Researcher: A loop histidine stands out in an otherwise helical site on our target, a bacterial HEPN domain-containing protein. The binder is an antibody Fv.

Target: MDKNKIALSSLALDLKRVALGYFRGSNSMAERFFEEALRRKKEIDSRKVKPYIRNLLSNFEKIMFDHDQKKQAEDALMYSTLFQNASLAKK

Starting design: VH: QVQLVQSGAEVKKPGASVKVSCKAFGYGFDVATIHWVRQAPGQGLEWVGWILLLTGSTRYAQKFQGRVTMTRDTSISTAYMELSRLRSDDTAVYYCARARTVLEPRILAYWGQGTMVTVSS VL: DIQMTQSPSSVSASVGDRVTIACQASQSISSYLNWYQQRPGKAPQLLIYKASTLHSGVPSRFSGSGSGTDFTLTINSLQPEDFATYYCQQTYSGSTTFGGGTKLEIK

This is the structural model for those sequences.
Amino acid sequence: MDKNKIALSSLALDLKRVALGYFRGSNSMAERFFEEALRRKKEIDSRKVKPYIRNLLSNFEKIMFDHDQKKQAEDALMYSTLFQNASLAKK
Amino acid sequence: QVQLVQSGAEVKKPGASVKVSCKAFGYGFDVATIHWVRQAPGQGLEWVGWILLLTGSTRYAQKFQGRVTMTRDTSISTAYMELSRLRSDDTAVYYCARARTVLEPRILAYWGQGTMVTVSS
Amino acid sequence: DIQMTQSPSSVSASVGDRVTIACQASQSISSYLNWYQQRPGKAPQLLIYKASTLHSGVPSRFSGSGSGTDFTLTINSLQPEDFATYYCQQTYSGSTTFGGGTKLEIK
Repeated sequence: MDKNKIALSSLALDLKRVALGYFRGSNSMAERFFEEALRRKKEIDSRKVKPYIRNLLSNFEKIMFDHDQKKQAEDALMYSTLFQNASLAKK
Repeated sequence: QVQLVQSGAEVKKPGASVKVSCKAFGYGFDVATIHWVRQAPGQGLEWVGWILLLTGSTRYAQKFQGRVTMTRDTSISTAYMELSRLRSDDTAVYYCARARTVLEPRILAYWGQGTMVTVSS
Repeated sequence: DIQMTQSPSSVSASVGDRVTIACQASQSISSYLNWYQQRPGKAPQLLIYKASTLHSGVPSRFSGSGSGTDFTLTINSLQPEDFATYYCQQTYSGSTTFGGGTKLEIK
């Protein structure tokens, strides 16, 4: 199994859990899984992914600088879907 | 337990540069946002900028743009702030501070002990 | 940059008093304002974030209120350890800024 595809799938799950944390009213859950998402990003060799995935990886961390939790949750779900699709994509 | 330990006091002449270090201990340091805040003797707090330790991304206050450089060495969990072309009015205590959580990067919950930088002619 | 104006610049009060410190932003910052306490010779410490949320371990005699441009920090039943300088900080913009500080002196 491709290490980058495994990491992308894990990243997608982490970001889904960020959104679920906010939905449940658990800021600590959202914070925990966003930390994990950032660490998962570190495991991905950005030179070995398609340009659009590289852009997703650079852009999702901007979630942390938005002070609106509803927007943070919505963006986390959006990126979760995009990374999950990327993890399942054929070459 | 989150803890920030800064390098020791510095005495510099005008025109020189200073580089202050901030070593982070505790969980989550690799994804932390580290801010630098200075305080001249008898004066208030002045934000200098921040660095995201994971990527090295930075933002500087406009006043310091072109004179400040923030870097990090993730292998030793250390952030740095370098201020160049020093003037006497750069004399201050320089604090590093870490954000409360990763999703609240501008709420400064953890502070280093401060580093006195004295610029004298 | 968003300018933060604190008033008064200093205040003298007695143990047990109620003290109110004001902070005004040059534009609306919603509720994105923090308060810090700095005791003489020490680093600042976070007291309140998001205008009114007490940081962990902060005594309940501290409270914050306000939104938009006008914010207050209130200390009920002043204690000797509250002798410090207090700073507000806006976190609305990417270039966060601090107020000029309010020095609280105990009579």

Modeller: Every structure and outcome here is computed, and none is measured. HC and LC mark the binder's heavy and light chain residues, and unprefixed residues are the target's. Numbering is sequential along each chain. Each round is compared with the incumbent, the best design so far.

Researcher: How does binding shift, if at all, with HC G28T?

Modeller: Predicted binding hardly shifts, so the starting design stays. Glycine and threonine both merely graze R39 from CDR-H1. Nearby, HC D30 gains a salt bridge to K42 without evident benefit.

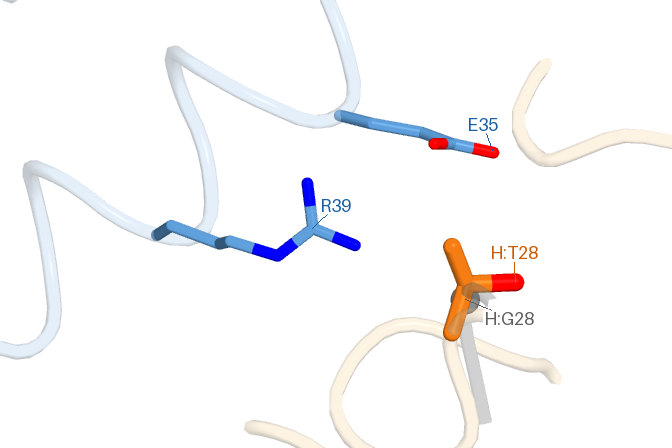
HC G28T is shown with the old residue gray, the new one orange, and target E35 and R39 blue. Throughout, dashed lines are the polar contacts of just the one model drawn; a bond that most other predictions lack is treated as absent in the text.

Researcher: Is it true that HC E104V/LC Y32F binds more poorly than the incumbent?

Modeller: Yes, it is predicted to, and the pair is dropped. Valine removes a CDR-H3 negative charge close to E31, which ought to ease repulsion. In CDR-L1, phenylalanine still rests against H67 but lacks the hydroxyl that bonds to its backbone. These contacts don't settle which replacement is responsible.

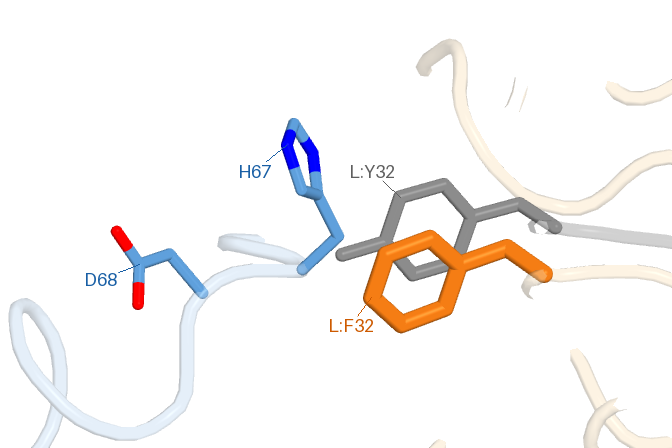
LC Y32F is shown with target H67 and D68.

Researcher: Does HC T55A/V102W sacrifice binding strength?

Modeller: Yes, predicted strength falls sharply, and neither is kept. HC T55 only brushes K41 and E61, whereas HC V102 in CDR-H3 nestles against E31, F34 and E35. Tryptophan may be too bulky there, but the variant has no reliable pose to confirm that.

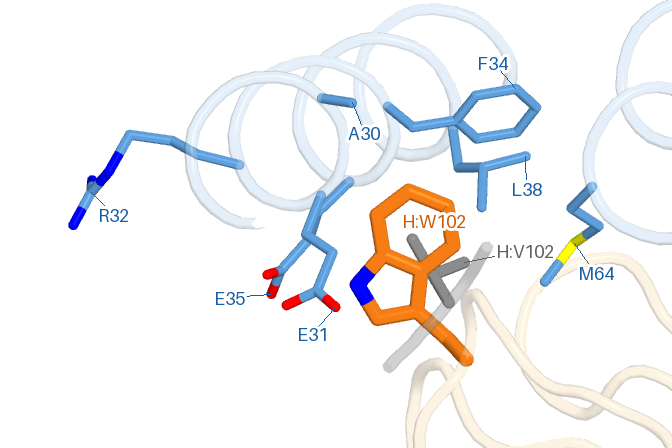
HC V102W is shown with target residues including E31, F34, E35 and L38.

Researcher: Would HC T55Y be worth keeping?

Modeller: Yes, modelled binding improves, making this the incumbent. Where threonine scarcely reaches the target from CDR-H2, tyrosine lies against L38, K41, K42 and E61 and hydrogen-bonds to the L38 backbone. Its longer reach probably helps, since even charged side chains offer carbon stems for a ring to cover.

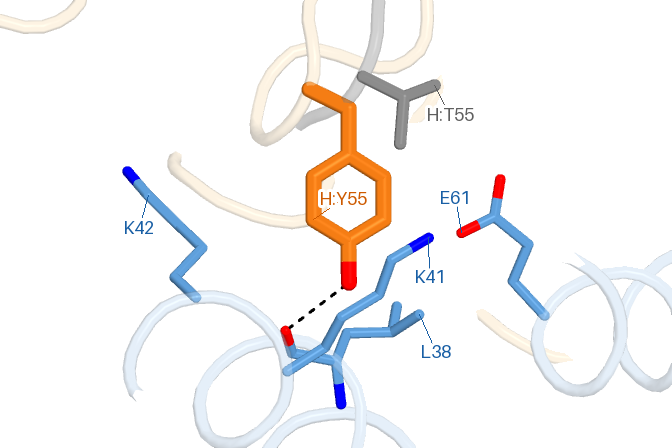
HC T55Y is shown with target L38, K41, K42 and E61.

Researcher: Tell me whether HC Y55H improves affinity.

Modeller: No, predicted affinity is steady, and tyrosine stays. Histidine exchanges tyrosine's packing and backbone bond for a hydrogen bond to E61, while some contacts with R39 and H67 disappear elsewhere. The new bond may compensate.

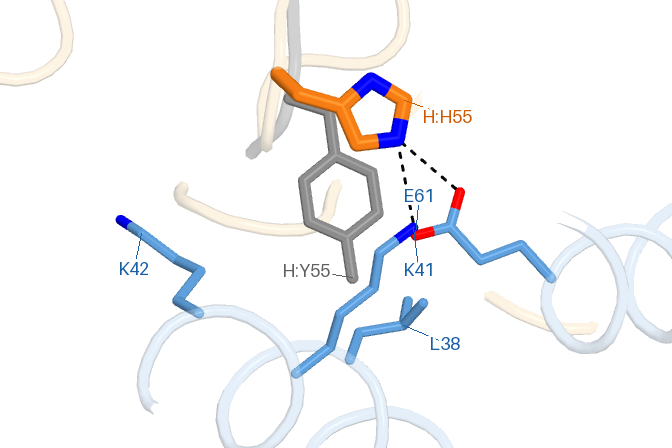
HC Y55H is shown with target L38, K41, K42 and E61.

Researcher: Does binding rise after HC S57T/T101G?

Modeller: Yes, it rises in the prediction, and both join the incumbent. HC T57 in CDR-H2 just reaches E61, where serine has no stable contact. HC G101 gives up threonine's packing against E31, but the backbones of HC V102 and HC L103 now hydrogen-bond to that glutamate. HC V102 also gains L38, while HC L103 loses M64. Glycine may let CDR-H3 settle closer, though neither replacement is tested alone.

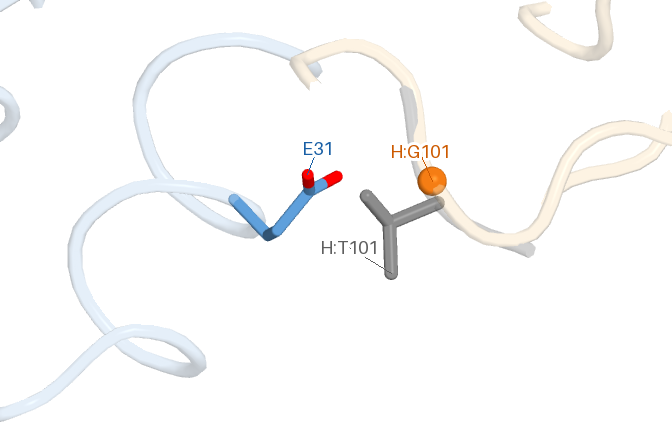
HC T101G is shown with target E31.

Researcher: Which way, if any, does HC Y55F move binding?

Modeller: Computed binding barely moves, so tyrosine remains. Phenylalanine loses the L38 backbone bond and trades E61 for K42, while still covering L38 and K41. That suggests the hydroxyl is dispensable.

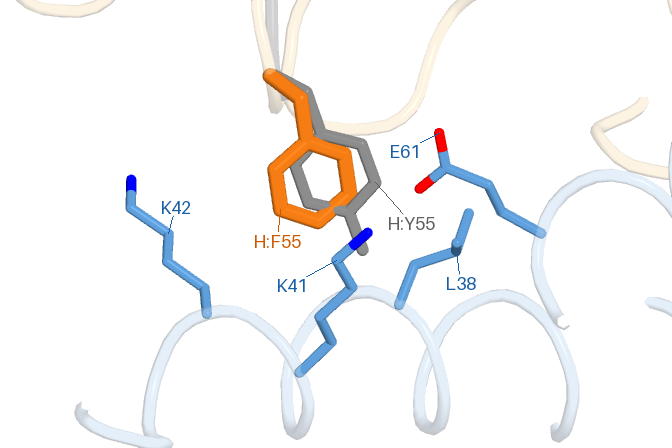
HC Y55F is shown with target L38, K41, K42 and E61.

Researcher: Is HC Y55T/LC Y32G a poorer binder than the incumbent?

Modeller: No, predicted binding is comparable, and the incumbent stands. HC T55 only skims E61, losing the ring's packing and backbone bond, and LC G32 abandons H67 and D68. LC K50 in CDR-L2 gains a hydrogen bond to Q69, but the contacts don't fully explain why losing both rings is tolerated.

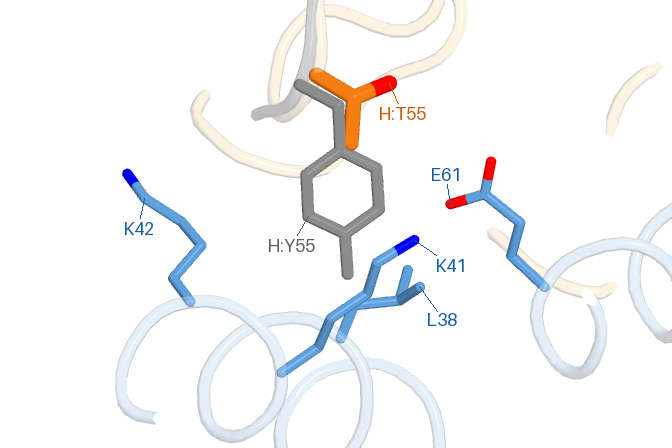
HC Y55T is shown with target L38, K41, K42 and E61.

Researcher: Does HC D30E/V102D cost binding strength?

Modeller: Yes, the predicted loss is large, and both are discarded. In the incumbent, HC D30 forms a salt bridge with R39, and HC V102 sits against F34, E35 and L38. The variant cannot be placed with confidence. Glutamate preserves the first charge, so I suspect the aspartate, which would face nonpolar side chains and acidic E31 and E35.

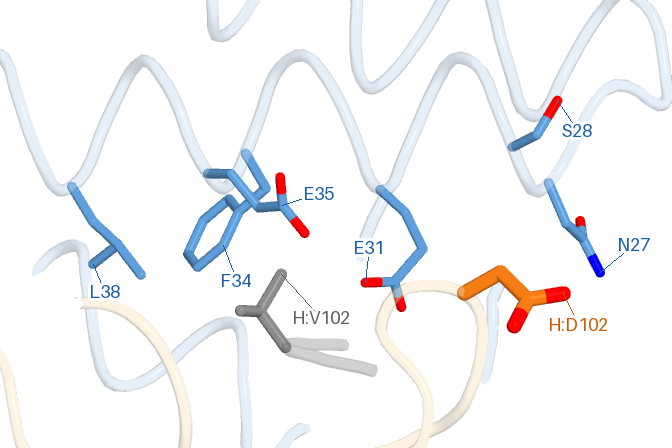
HC V102D, laid onto the earlier design's pose, is shown with target residues including E31, F34, E35 and L38.

Researcher: If HC Y55F/R106L were adopted, would it be worth keeping?

Modeller: Not especially; modelled binding barely changes, and the incumbent holds. Phenylalanine again keeps ring packing without the L38 bond. In CDR-H3, leucine loses arginine's bond to the F65 backbone and most of its contact there. A new hydrogen bond from HC Y27 to E35 may offset this.

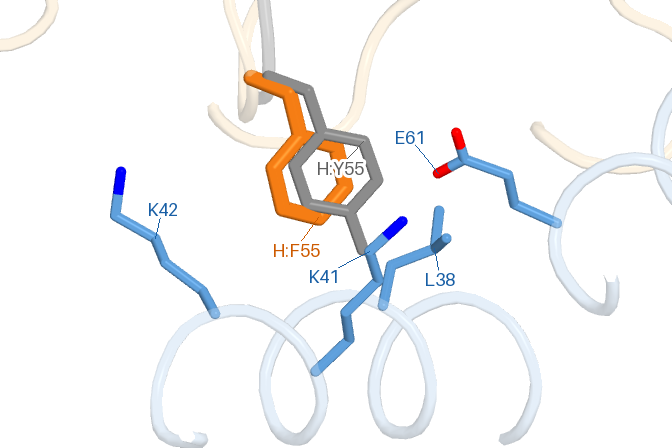
HC Y55F is shown with target L38, K41, K42 and E61.

Researcher: Can you say whether LC Y92F improves affinity?

Modeller: Expected affinity is steady, so it isn't adopted. Either ring leans on H67 from CDR-L3. The variant gains a bond from its backbone to H67, while LC Y32 loses one to the D68 backbone, plausibly an even trade.

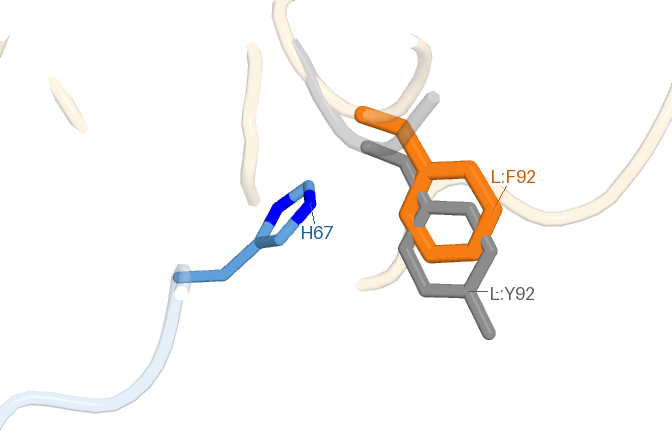
LC Y92F is shown with target H67.

Researcher: Determine whether binding rises after HC L103F.

Modeller: No, predicted binding falls, and leucine stays. From CDR-H3, leucine fits among Y22, A30, E31, F34 and Q72, its backbone bonding to E31 and Q72. Phenylalanine reaches V18 and M64 but loses Y22 and both bonds. HC V102 also loses its E31 bond and L38 contact, and LC Y32 its H67 bond. The larger ring seems to unseat the loop.

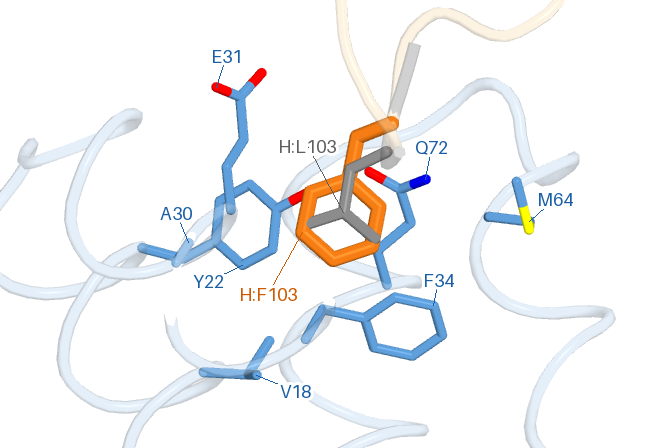
HC L103F is shown with target residues including V18, Y22, F34, M64 and Q72.

Researcher: How does binding shift, if at all, with HC L54I/LC Y32N?

Modeller: It shifts upward in the prediction, and both are carried forward. Isoleucine in CDR-H2 keeps leucine's contacts with L38 and K42 and adds R39. Asparagine retains the H67 backbone bond while shedding tyrosine's packing and D68 bond, and LC K50 gains a bond to Q69. A better fit on either chain could account for the gain.

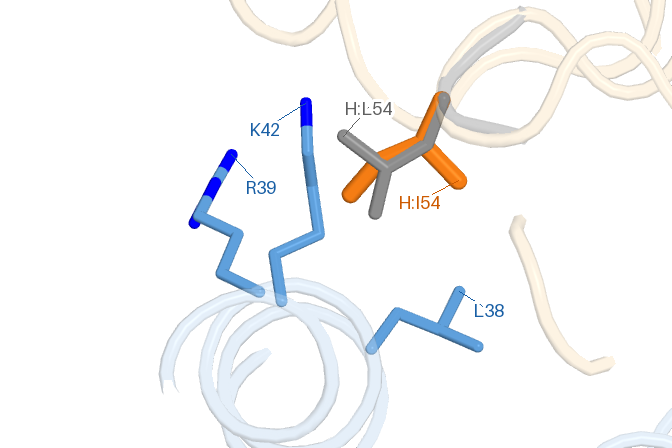
HC L54I is shown with target L38, R39 and K42.

Researcher: Is it true that HC T33I weakens binding?

Modeller: No, computed binding is comparable, and threonine stays. Isoleucine turns a glancing CDR-H1 contact with M64 into proper nonpolar packing, but HC V102 loses its packing against E31. The two effects may cancel.

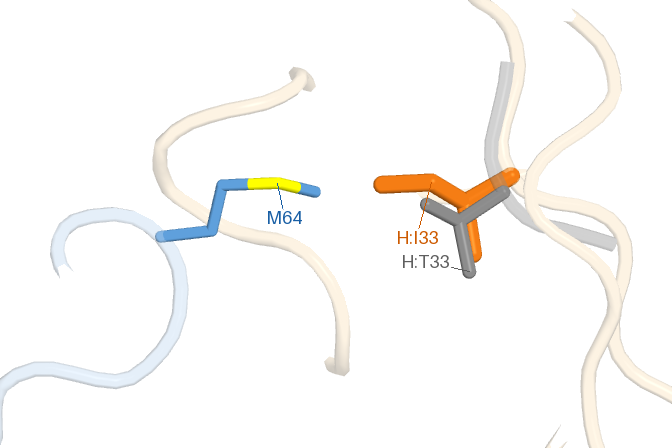
HC T33I is shown with target M64.

Researcher: Does HC L103S/LC Y92T sacrifice strength?

Modeller: Yes, predicted strength drops, so neither is kept. Serine preserves the backbone bonds and adds hydrogen bonds to Y22 and E31, but of leucine's packing only F34 remains. LC T92 touches H67 without tyrosine's hydrogen bonds, and the bonds from LC N32 to H67 and LC K50 to Q69 vanish. An underfilled pocket, a loosened light chain or both could be responsible.

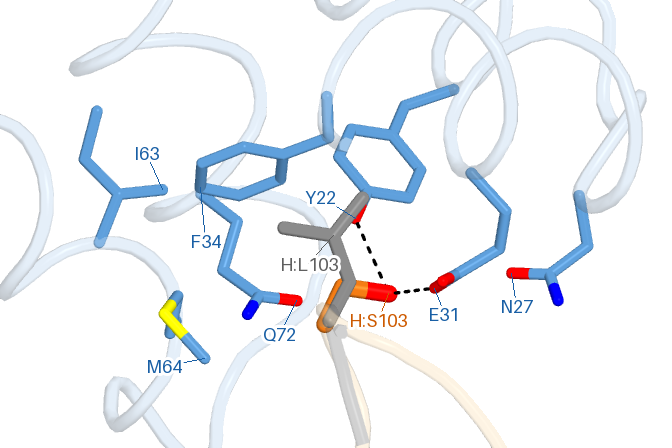
HC L103S is shown with target residues including Y22, E31, F34 and Q72.

Researcher: Would HC G101K/L103W be worth adopting?

Modeller: No, modelled binding declines. Lysine forms a salt bridge with E31, which glycine hardly touches. Tryptophan reaches V18, I63 and Q69 and bonds to Q72, but loses leucine's backbone bonds and its packing with Y22, A30 and E31. HC V102 also loses L38. Excess bulk would fit the phenylalanine result, though lysine's share is unknown.

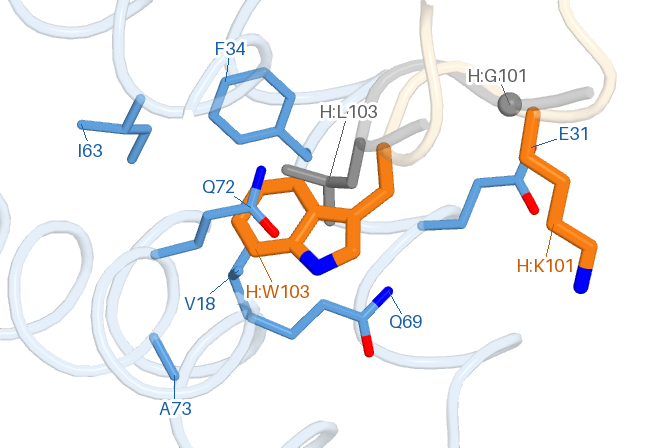
HC G101K/L103W is shown with target residues including V18, E31, F34, I63 and Q72.

Researcher: Tell me whether HC Y55R/V102Y improves affinity.

Modeller: No, predicted affinity drops steeply, and the pair is rejected. Arginine bridges to E61 but forfeits the ring's contacts and brings positive charge near K41. HC Y102 keeps the backbone bond to E31 and bonds to E35, yet loses valine's packing with E31, F34 and L38. New polar contacts apparently cannot repay the packing lost across both positions.

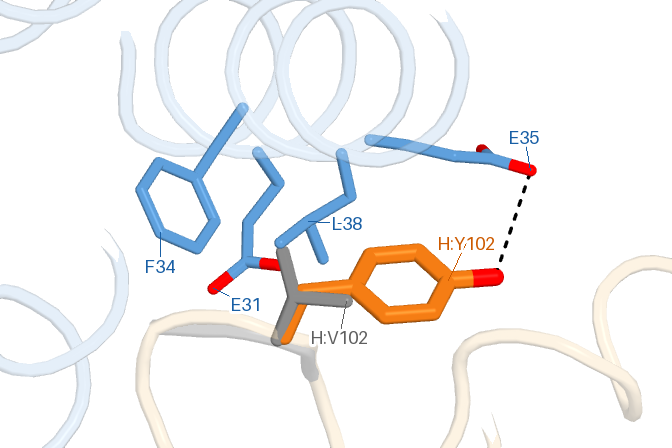
HC V102Y is shown with target E31, F34, E35 and L38.

Researcher: Does binding rise after LC Y92F on this incumbent?

Modeller: No, it stays flat in the prediction, and tyrosine remains. Phenylalanine loses the side-chain hydrogen bond to H67 but keeps the packing and backbone bond, so the hydroxyl appears to add little.

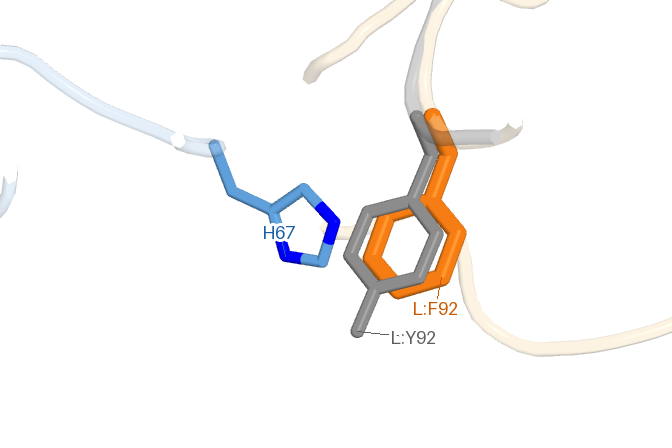
LC Y92F is shown with target H67.

Researcher: Which design is best overall?

Modeller: The one carrying HC L54I/T55Y/S57T/T101G and LC Y32N. It is predicted to bind far better than the start, with a confidently modelled interface.

Final design: VH: QVQLVQSGAEVKKPGASVKVSCKAFGYGFDVATIHWVRQAPGQGLEWVGWILLIYGTTRYAQKFQGRVTMTRDTSISTAYMELSRLRSDDTAVYYCARARGVLEPRILAYWGQGTMVTVSS VL: DIQMTQSPSSVSASVGDRVTIACQASQSISSNLNWYQQRPGKAPQLLIYKASTLHSGVPSRFSGSGSGTDFTLTINSLQPEDFATYYCQQTYSGSTTFGGGTKLEIK

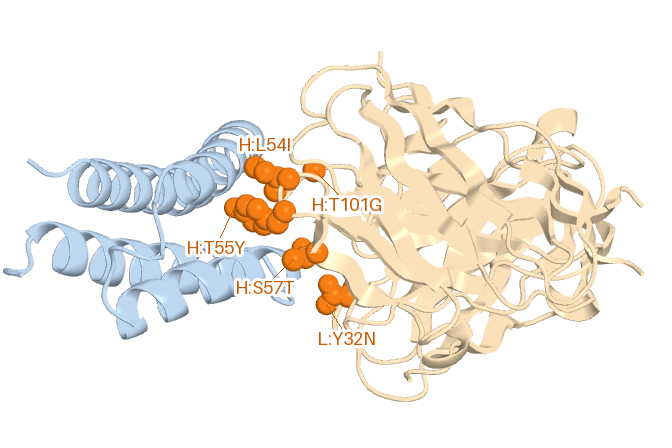
The whole final complex is shown with the target pale blue, the binder pale orange and side chains that differ from the start as orange spheres.

Researcher: What does this target want from a binder?

Modeller: The predictions favor moderately sized aliphatic side chains around F34, namely HC V102 and HC L103, with their backbones bonded to E31. That arrangement appears with HC G101, whose benefit is inseparable from that of HC T57. Beside L38, K41 and K42, they favor a ring at HC 55, where tyrosine, phenylalanine and histidine fare alike, although threonine also holds level when paired with LC G32.

Branched, nonpolar HC I54 and small, polar LC N32 are favored as a pair. Around the edge, HC D30 pairs with R39, HC W50, HC L52 and HC P105 cover the M64 and F65 patch, and the light chain holds H67 and Q69.

The predictions argue against aromatic bulk at HC 103. Less certainly, because the evidence comes from paired replacements, they also disfavor serine there and large or acidic residues at HC 102. Extra hydrogen bonds or salt bridges seem a poor trade for the fit of those two residues.